Interviewer: What is the target?

Designer: A protein from Lederbergia galactosidilytica that contains a LexA repressor DNA-binding domain. Our sequence may cover just one domain.

Interviewer: And the site?

Designer: A mostly helical surface with adjoining loops, mixing charged and hydrophobic side chains. Everything I say about structures and binding comes from computed predictions, not measurements.

Interviewer: The target sequence is: MNRSNQGAFKTRNLSWRQKEIILAIKEYVEDNGYPPSYRELTNLVGLKSVSTLAGHLDRLKAKGYVSFMPGLPRTLSLNKEINVE

The starting binder, an antibody Fv numbered sequentially along each chain, is: VH: DVQLQESGPSLVKPSQTLSLTCSVTGDSSNFPYVSWIRKFPGNRLEYMGFVFLKRYIYYNPSLKSRISITRDTSKNQYYLDLNSVTTEDTATYYCANRNGEYWGQGTLVTVSA VL: DIVLTQSPATLSVTPGNSVSLSCRASQSVDDQLHWYQQKSHESPRLLIKYASDRASGIPSRFSGSGSGTDFTLSINSVETEDFGMYFCQQDYTILSTFGGGTKLEIK

Would I regret ordering heavy F52R and Y56F with light I94R?

Designer: Probably; predicted binding gets worse. In the reference, our best design so far, heavy Phe52 lies against target Glu20, heavy Tyr56 against target Leu23 and Glu27, and light Ile94 against target Trp16. The variant has no reliable placement. Arginine may suit those snug spots poorly, but I can't single out one mutation.

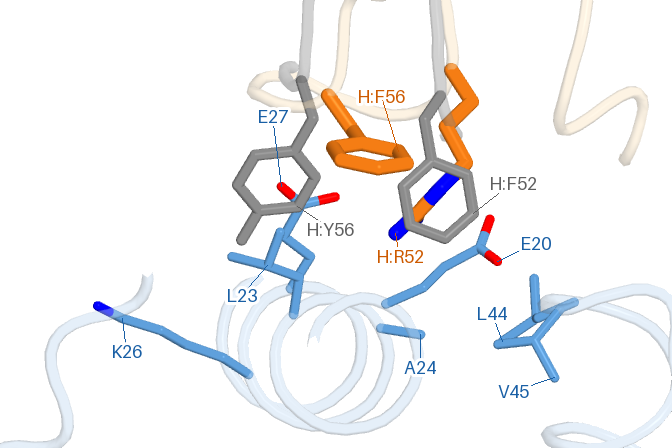
Heavy F52R and Y56F near target Glu20, Leu23 and Glu27, with old side chains gray, new ones orange and target residues blue. The close-ups each come from a single predicted structure, whose polar contacts are dashed; a bond that most other predictions lack is treated as absent in the text.

Interviewer: Give me a call on heavy P32L, R55N and R98Y: keep, cut, or indifferent?

Designer: Cut; predicted binding worsens sharply, and the pose becomes uncertain. In the reference, heavy Pro32 touches target Leu44. Heavy Arg55 forms salt bridges to target Glu27, Glu30 and Asp31, and heavy Arg98 to target Glu20. Neutral replacements can't supply that charge pairing, which plausibly explains the loss.

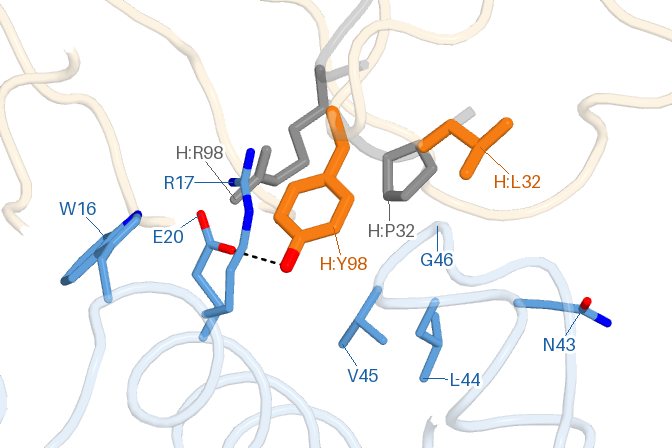
Heavy R98Y and P32L near target Arg17, Glu20 and Leu44.

Interviewer: Which direction does binding move with heavy R55D and Y56F?

Designer: Downward, in the prediction, with no dependable pose. Aspartate puts negative charge where heavy Arg55 meets the target's acidic cluster, so repulsion seems likely. Heavy position 56 also loses its hydroxyl beside target Leu23 and Glu27, and the effects can't be separated.

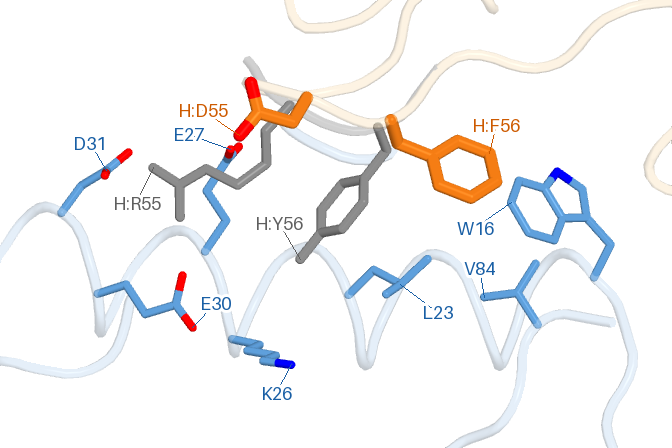
Heavy Y56F and R55D near target Leu23, Glu27, Glu30 and Asp31.

Interviewer: Are heavy K54V and N99T something I'd regret ordering?

Designer: Probably; modelled binding gets much worse. Heavy Lys54 pairs with target Asp31 and lies along target Glu27, while heavy Asn99 hydrogen-bonds to the backbone of target Gly46. The variant finds no convincing position. Valine lacks the charge, and threonine may lack the reach.

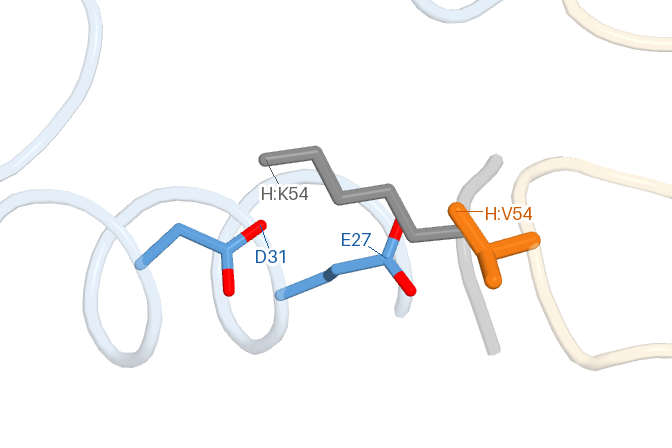
Heavy K54V beside target Glu27 and Asp31.

Interviewer: Keep, cut, or indifferent on heavy P32N with light I94S?

Designer: Keep; predicted binding improves, and this becomes the reference. Heavy Asn32 rests against target Leu44 as the proline does, and light Ser94 still touches target Trp16. Both positions accept polar side chains, though these unchanged contacts don't explain the gain.

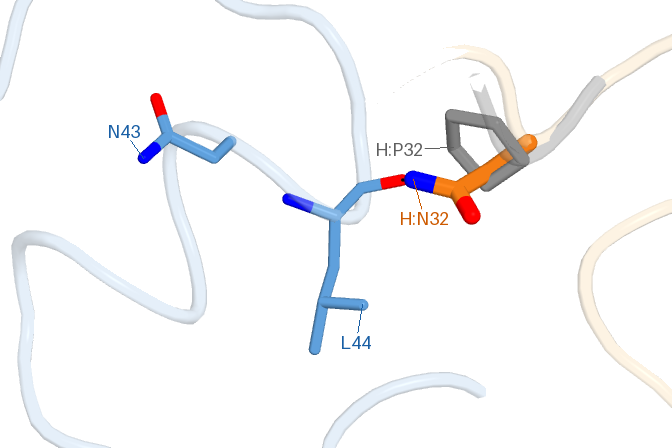
Heavy P32N beside target Asn43 and Leu44.

Interviewer: Which way does binding go with heavy I57K plus light Y92L and S96F?

Designer: Upward, as computed, so all three carry forward. Light Phe96 reaches target Trp16, which the serine doesn't, and extra aromatic packing there may drive the gain. Light Leu92 preserves the tyrosine's contact with target Ser15 and its backbone hydrogen bond to target Trp16. Heavy position 57 has no lasting contact either way, while heavy Glu101 gains a salt bridge to target Lys48.

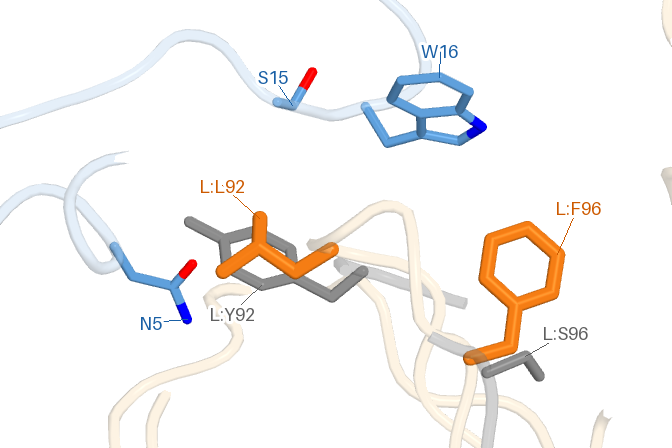
Light Y92L and S96F near target Ser15 and Trp16.

Interviewer: Would I regret light D31N and F96T?

Designer: Probably; predicted binding drops. Light position 31 stays off the target, but light Thr96 loses the phenylalanine's contact with target Trp16. Hydrogen bonds from heavy Tyr33 to target Glu20 and heavy Asn99 to target Arg17 also go, as does heavy Phe52's contact with target Val45. I infer that the large ring helps seat the wider interface.

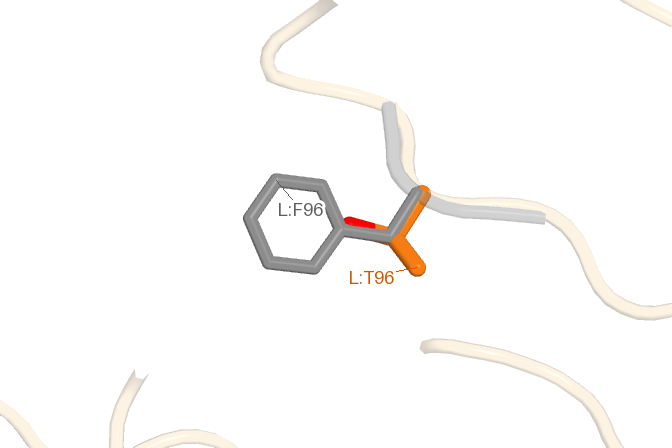
Light F96T, with the old binder overlaid on the new pose and no target residue close enough to draw.

Interviewer: What's your call on heavy F52L and K57T with light F96S?

Designer: Cut; predicted binding falls steeply, leaving no trustworthy pose. Heavy Phe52 covers target Glu20 and Val45, light Phe96 meets target Trp16, and heavy Lys57 holds no contact. Removing both rings probably costs too much packing, though no mutation is isolated.

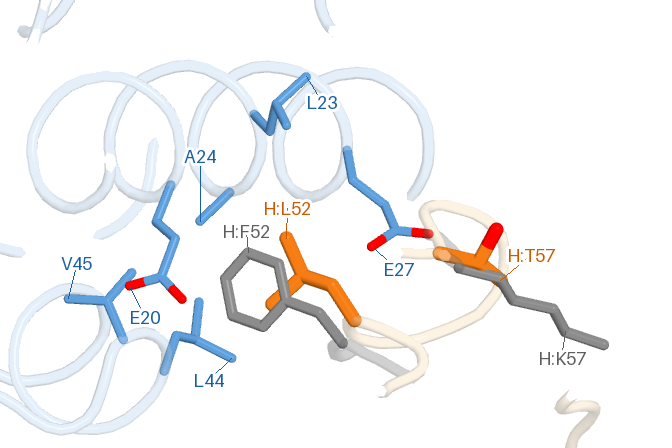
Heavy F52L and K57T, shown with target Glu20, Leu23 and Val45.

Interviewer: Which direction with heavy F50L and F52L?

Designer: Far downward, in the model. Heavy Leu50 only grazes target Trp16, where the phenylalanine sits firmly, and heavy Leu52 keeps target Glu20 but loses Val45. The binder shifts, breaking hydrogen bonds from heavy Tyr33 to target Trp16 and heavy Tyr56 to target Leu23's backbone. Being hydrophobic seems insufficient here; ring size and shape probably matter.

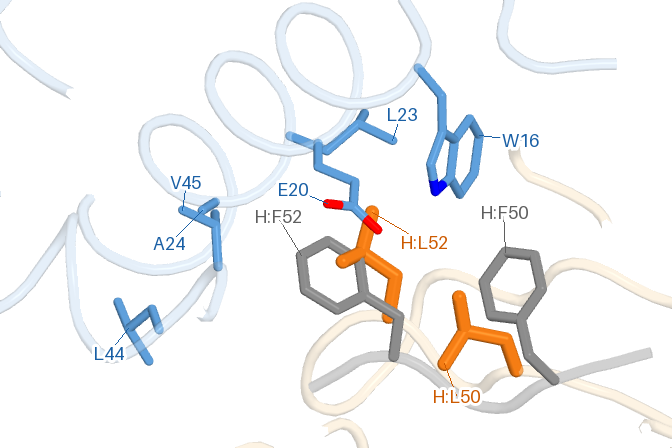
Heavy F52L and F50L near target Trp16, Glu20 and Val45.

Interviewer: Would I regret ordering heavy N30T with light Q32H and D53T?

Designer: No, predicted binding improves, and this is the new reference. Light His32 meets target Ser15, which the glutamine doesn't. Heavy Thr30 gives up the asparagine's contact with target Asn43, while heavy Asn32 settles against target Leu44. Light position 53 has no stable contact before or after. The added packing may outweigh what is lost.

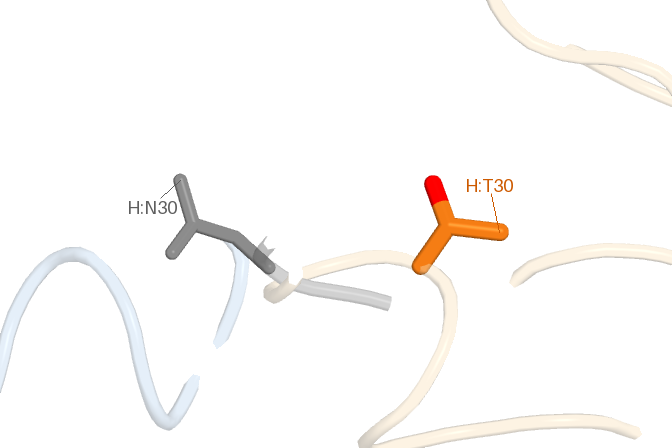
Heavy N30T, with the old binder overlaid on the new pose and no target residue close enough to draw.

Interviewer: Keep, cut, or indifferent on heavy S29T with light L92T?

Designer: Cut; modelled binding worsens. Heavy position 29 goes from resting on target Asn43 to skimming it. Light Thr92 only brushes target Trp16, losing leucine's backbone hydrogen bond there and its contact with target Ser15. Tyrosine and leucine both support that bond, so threonine's short, branched side chain may position the loop less well.

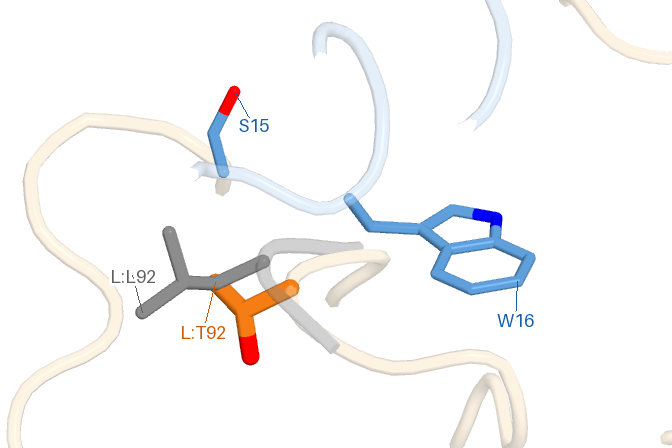
Light L92T beside target Ser15 and Trp16.

Interviewer: Where does binding move with heavy Y33V and L53A plus light S94V?

Designer: Steeply downward, by prediction, with the placement unresolved. Heavy Tyr33 hydrogen-bonds to target Trp16 and Glu20, heavy Leu53 nestles among target Ala24, Glu27 and Leu44, and light Ser94 touches target Trp16. I suspect the heavy mutations, which remove both a hydroxyl and considerable bulk.

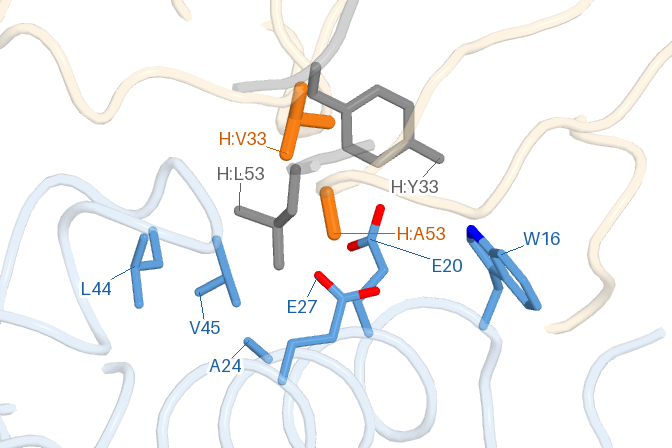
Heavy Y33V and L53A near target Trp16, Glu20, Ala24 and Leu44.

Interviewer: Are heavy Y58G and E101D something I'd regret?

Designer: No, computed binding improves, and both join the reference. Glycine drops heavy Tyr58's faint contact with target Glu85. The shorter heavy Asp101 hardly reaches target Lys48, giving up the salt bridge, and heavy Asn32 loses its packing against target Leu44. These losses don't explain the gain, but they suggest those contacts are dispensable.

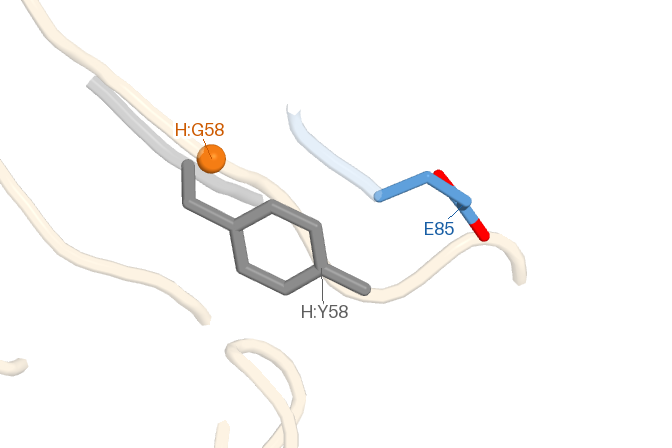
Heavy Y58G beside target Glu85.

Interviewer: Give me a call on heavy F50L and L53F with light T93N.

Designer: Cut; predicted binding is far worse, and no pose is credible. Heavy position 50 again loses its ring at target Trp16, which light Thr93 only grazes. Phenylalanine may also crowd the space heavy Leu53 fills between target Ala24, Glu27 and Leu44.

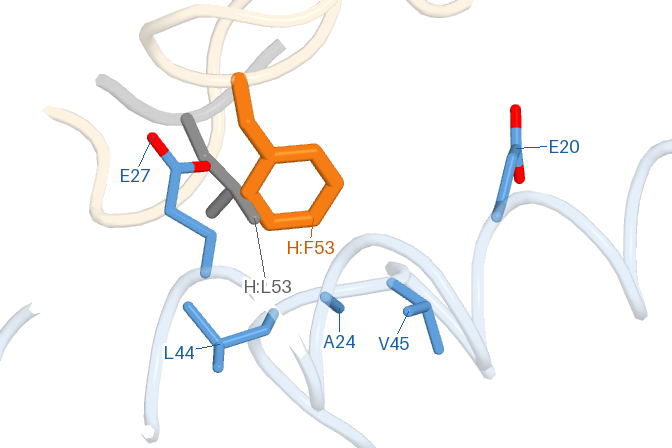
Heavy L53F near target Ala24, Glu27 and Leu44.

Interviewer: Which direction with heavy S29G, F50S and L53R?

Designer: Sharply downward, as modelled. Heavy Ser50 loses target Trp16, and heavy Gly29 loses a slight contact with target Asn43. Heavy Arg53 gains a salt bridge to target Glu27 and keeps Leu44, but leaves Ala24. Heavy Tyr56 trades its hold on target Glu27 and Leu23's backbone for target Trp16 and Val84, while heavy Arg98 adds packing against target Glu20. The new contacts apparently can't replace the original fit.

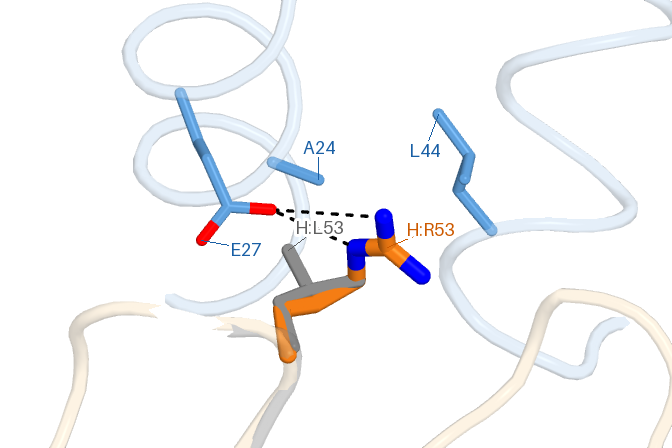
Heavy L53R near target Ala24, Glu27 and Leu44.

Interviewer: Would I regret heavy F50V and R98D with light F96V?

Designer: Probably; predicted binding gets much worse, with no settled pose. The valines remove both phenylalanine rings from target Trp16. Heavy Arg98 lies against the like-charged target Arg17 but pairs with target Glu20. Aspartate might suit the former, yet would likely repel the latter.

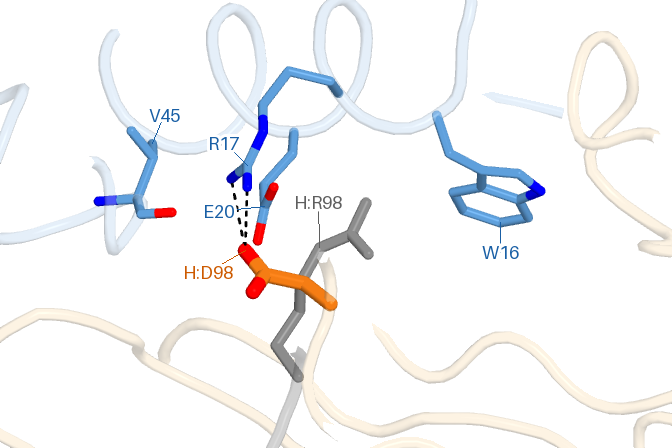
Heavy R98D near target Trp16, Arg17 and Glu20.

Interviewer: Which design comes out best overall?

Designer: The one carrying heavy N30T, P32N, I57K, Y58G and E101D, with light Q32H, D53T, Y92L, I94S and S96F. It is predicted to bind far better than the start, through a confidently modelled interface.

Its sequence is: VH: DVQLQESGPSLVKPSQTLSLTCSVTGDSSTFNYVSWIRKFPGNRLEYMGFVFLKRYKGYNPSLKSRISITRDTSKNQYYLDLNSVTTEDTATYYCANRNGDYWGQGTLVTVSA VL: DIVLTQSPATLSVTPGNSVSLSCRASQSVDDHLHWYQQKSHESPRLLIKYASTRASGIPSRFSGSGSGTDFTLSINSVETEDFGMYFCQQDLTSLFTFGGGTKLEIK

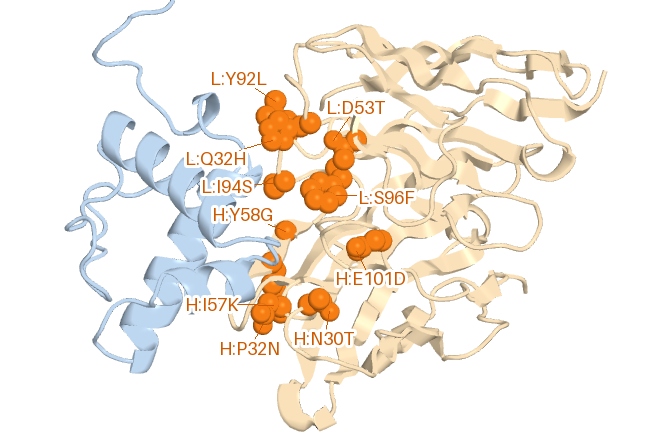
The whole final complex, with the target pale blue, the binder pale orange and side chains that differ from the start as orange spheres.

Interviewer: So what does this target want from a binder?

Designer: Since the mutations come in groups, each preference is an inference. Around target Trp16, the predictions favor aromatic rings at heavy 33, heavy 50 and light 96, with heavy Tyr33 also supplying a hydrogen bond. Light 92 should preserve its backbone bond to that tryptophan, as leucine does, and light 94 can be a small serine.

Along the target helix, they favor heavy Phe52 against Glu20, a medium-sized hydrophobe like heavy Leu53 between Ala24 and Leu44, and heavy Tyr56 at Leu23. The acidic residues call for positive partners: heavy Lys54 and Arg55 for target Glu27, Glu30 and Asp31, and heavy Arg98 for target Glu20. Heavy Asn32 and Asn99 suit the exposed backbone of target Leu44 and Gly46.

The predictions argue against shrinking those central rings, neutralizing or reversing those positive charges, or giving up a close hydrophobic fit to gain a salt bridge.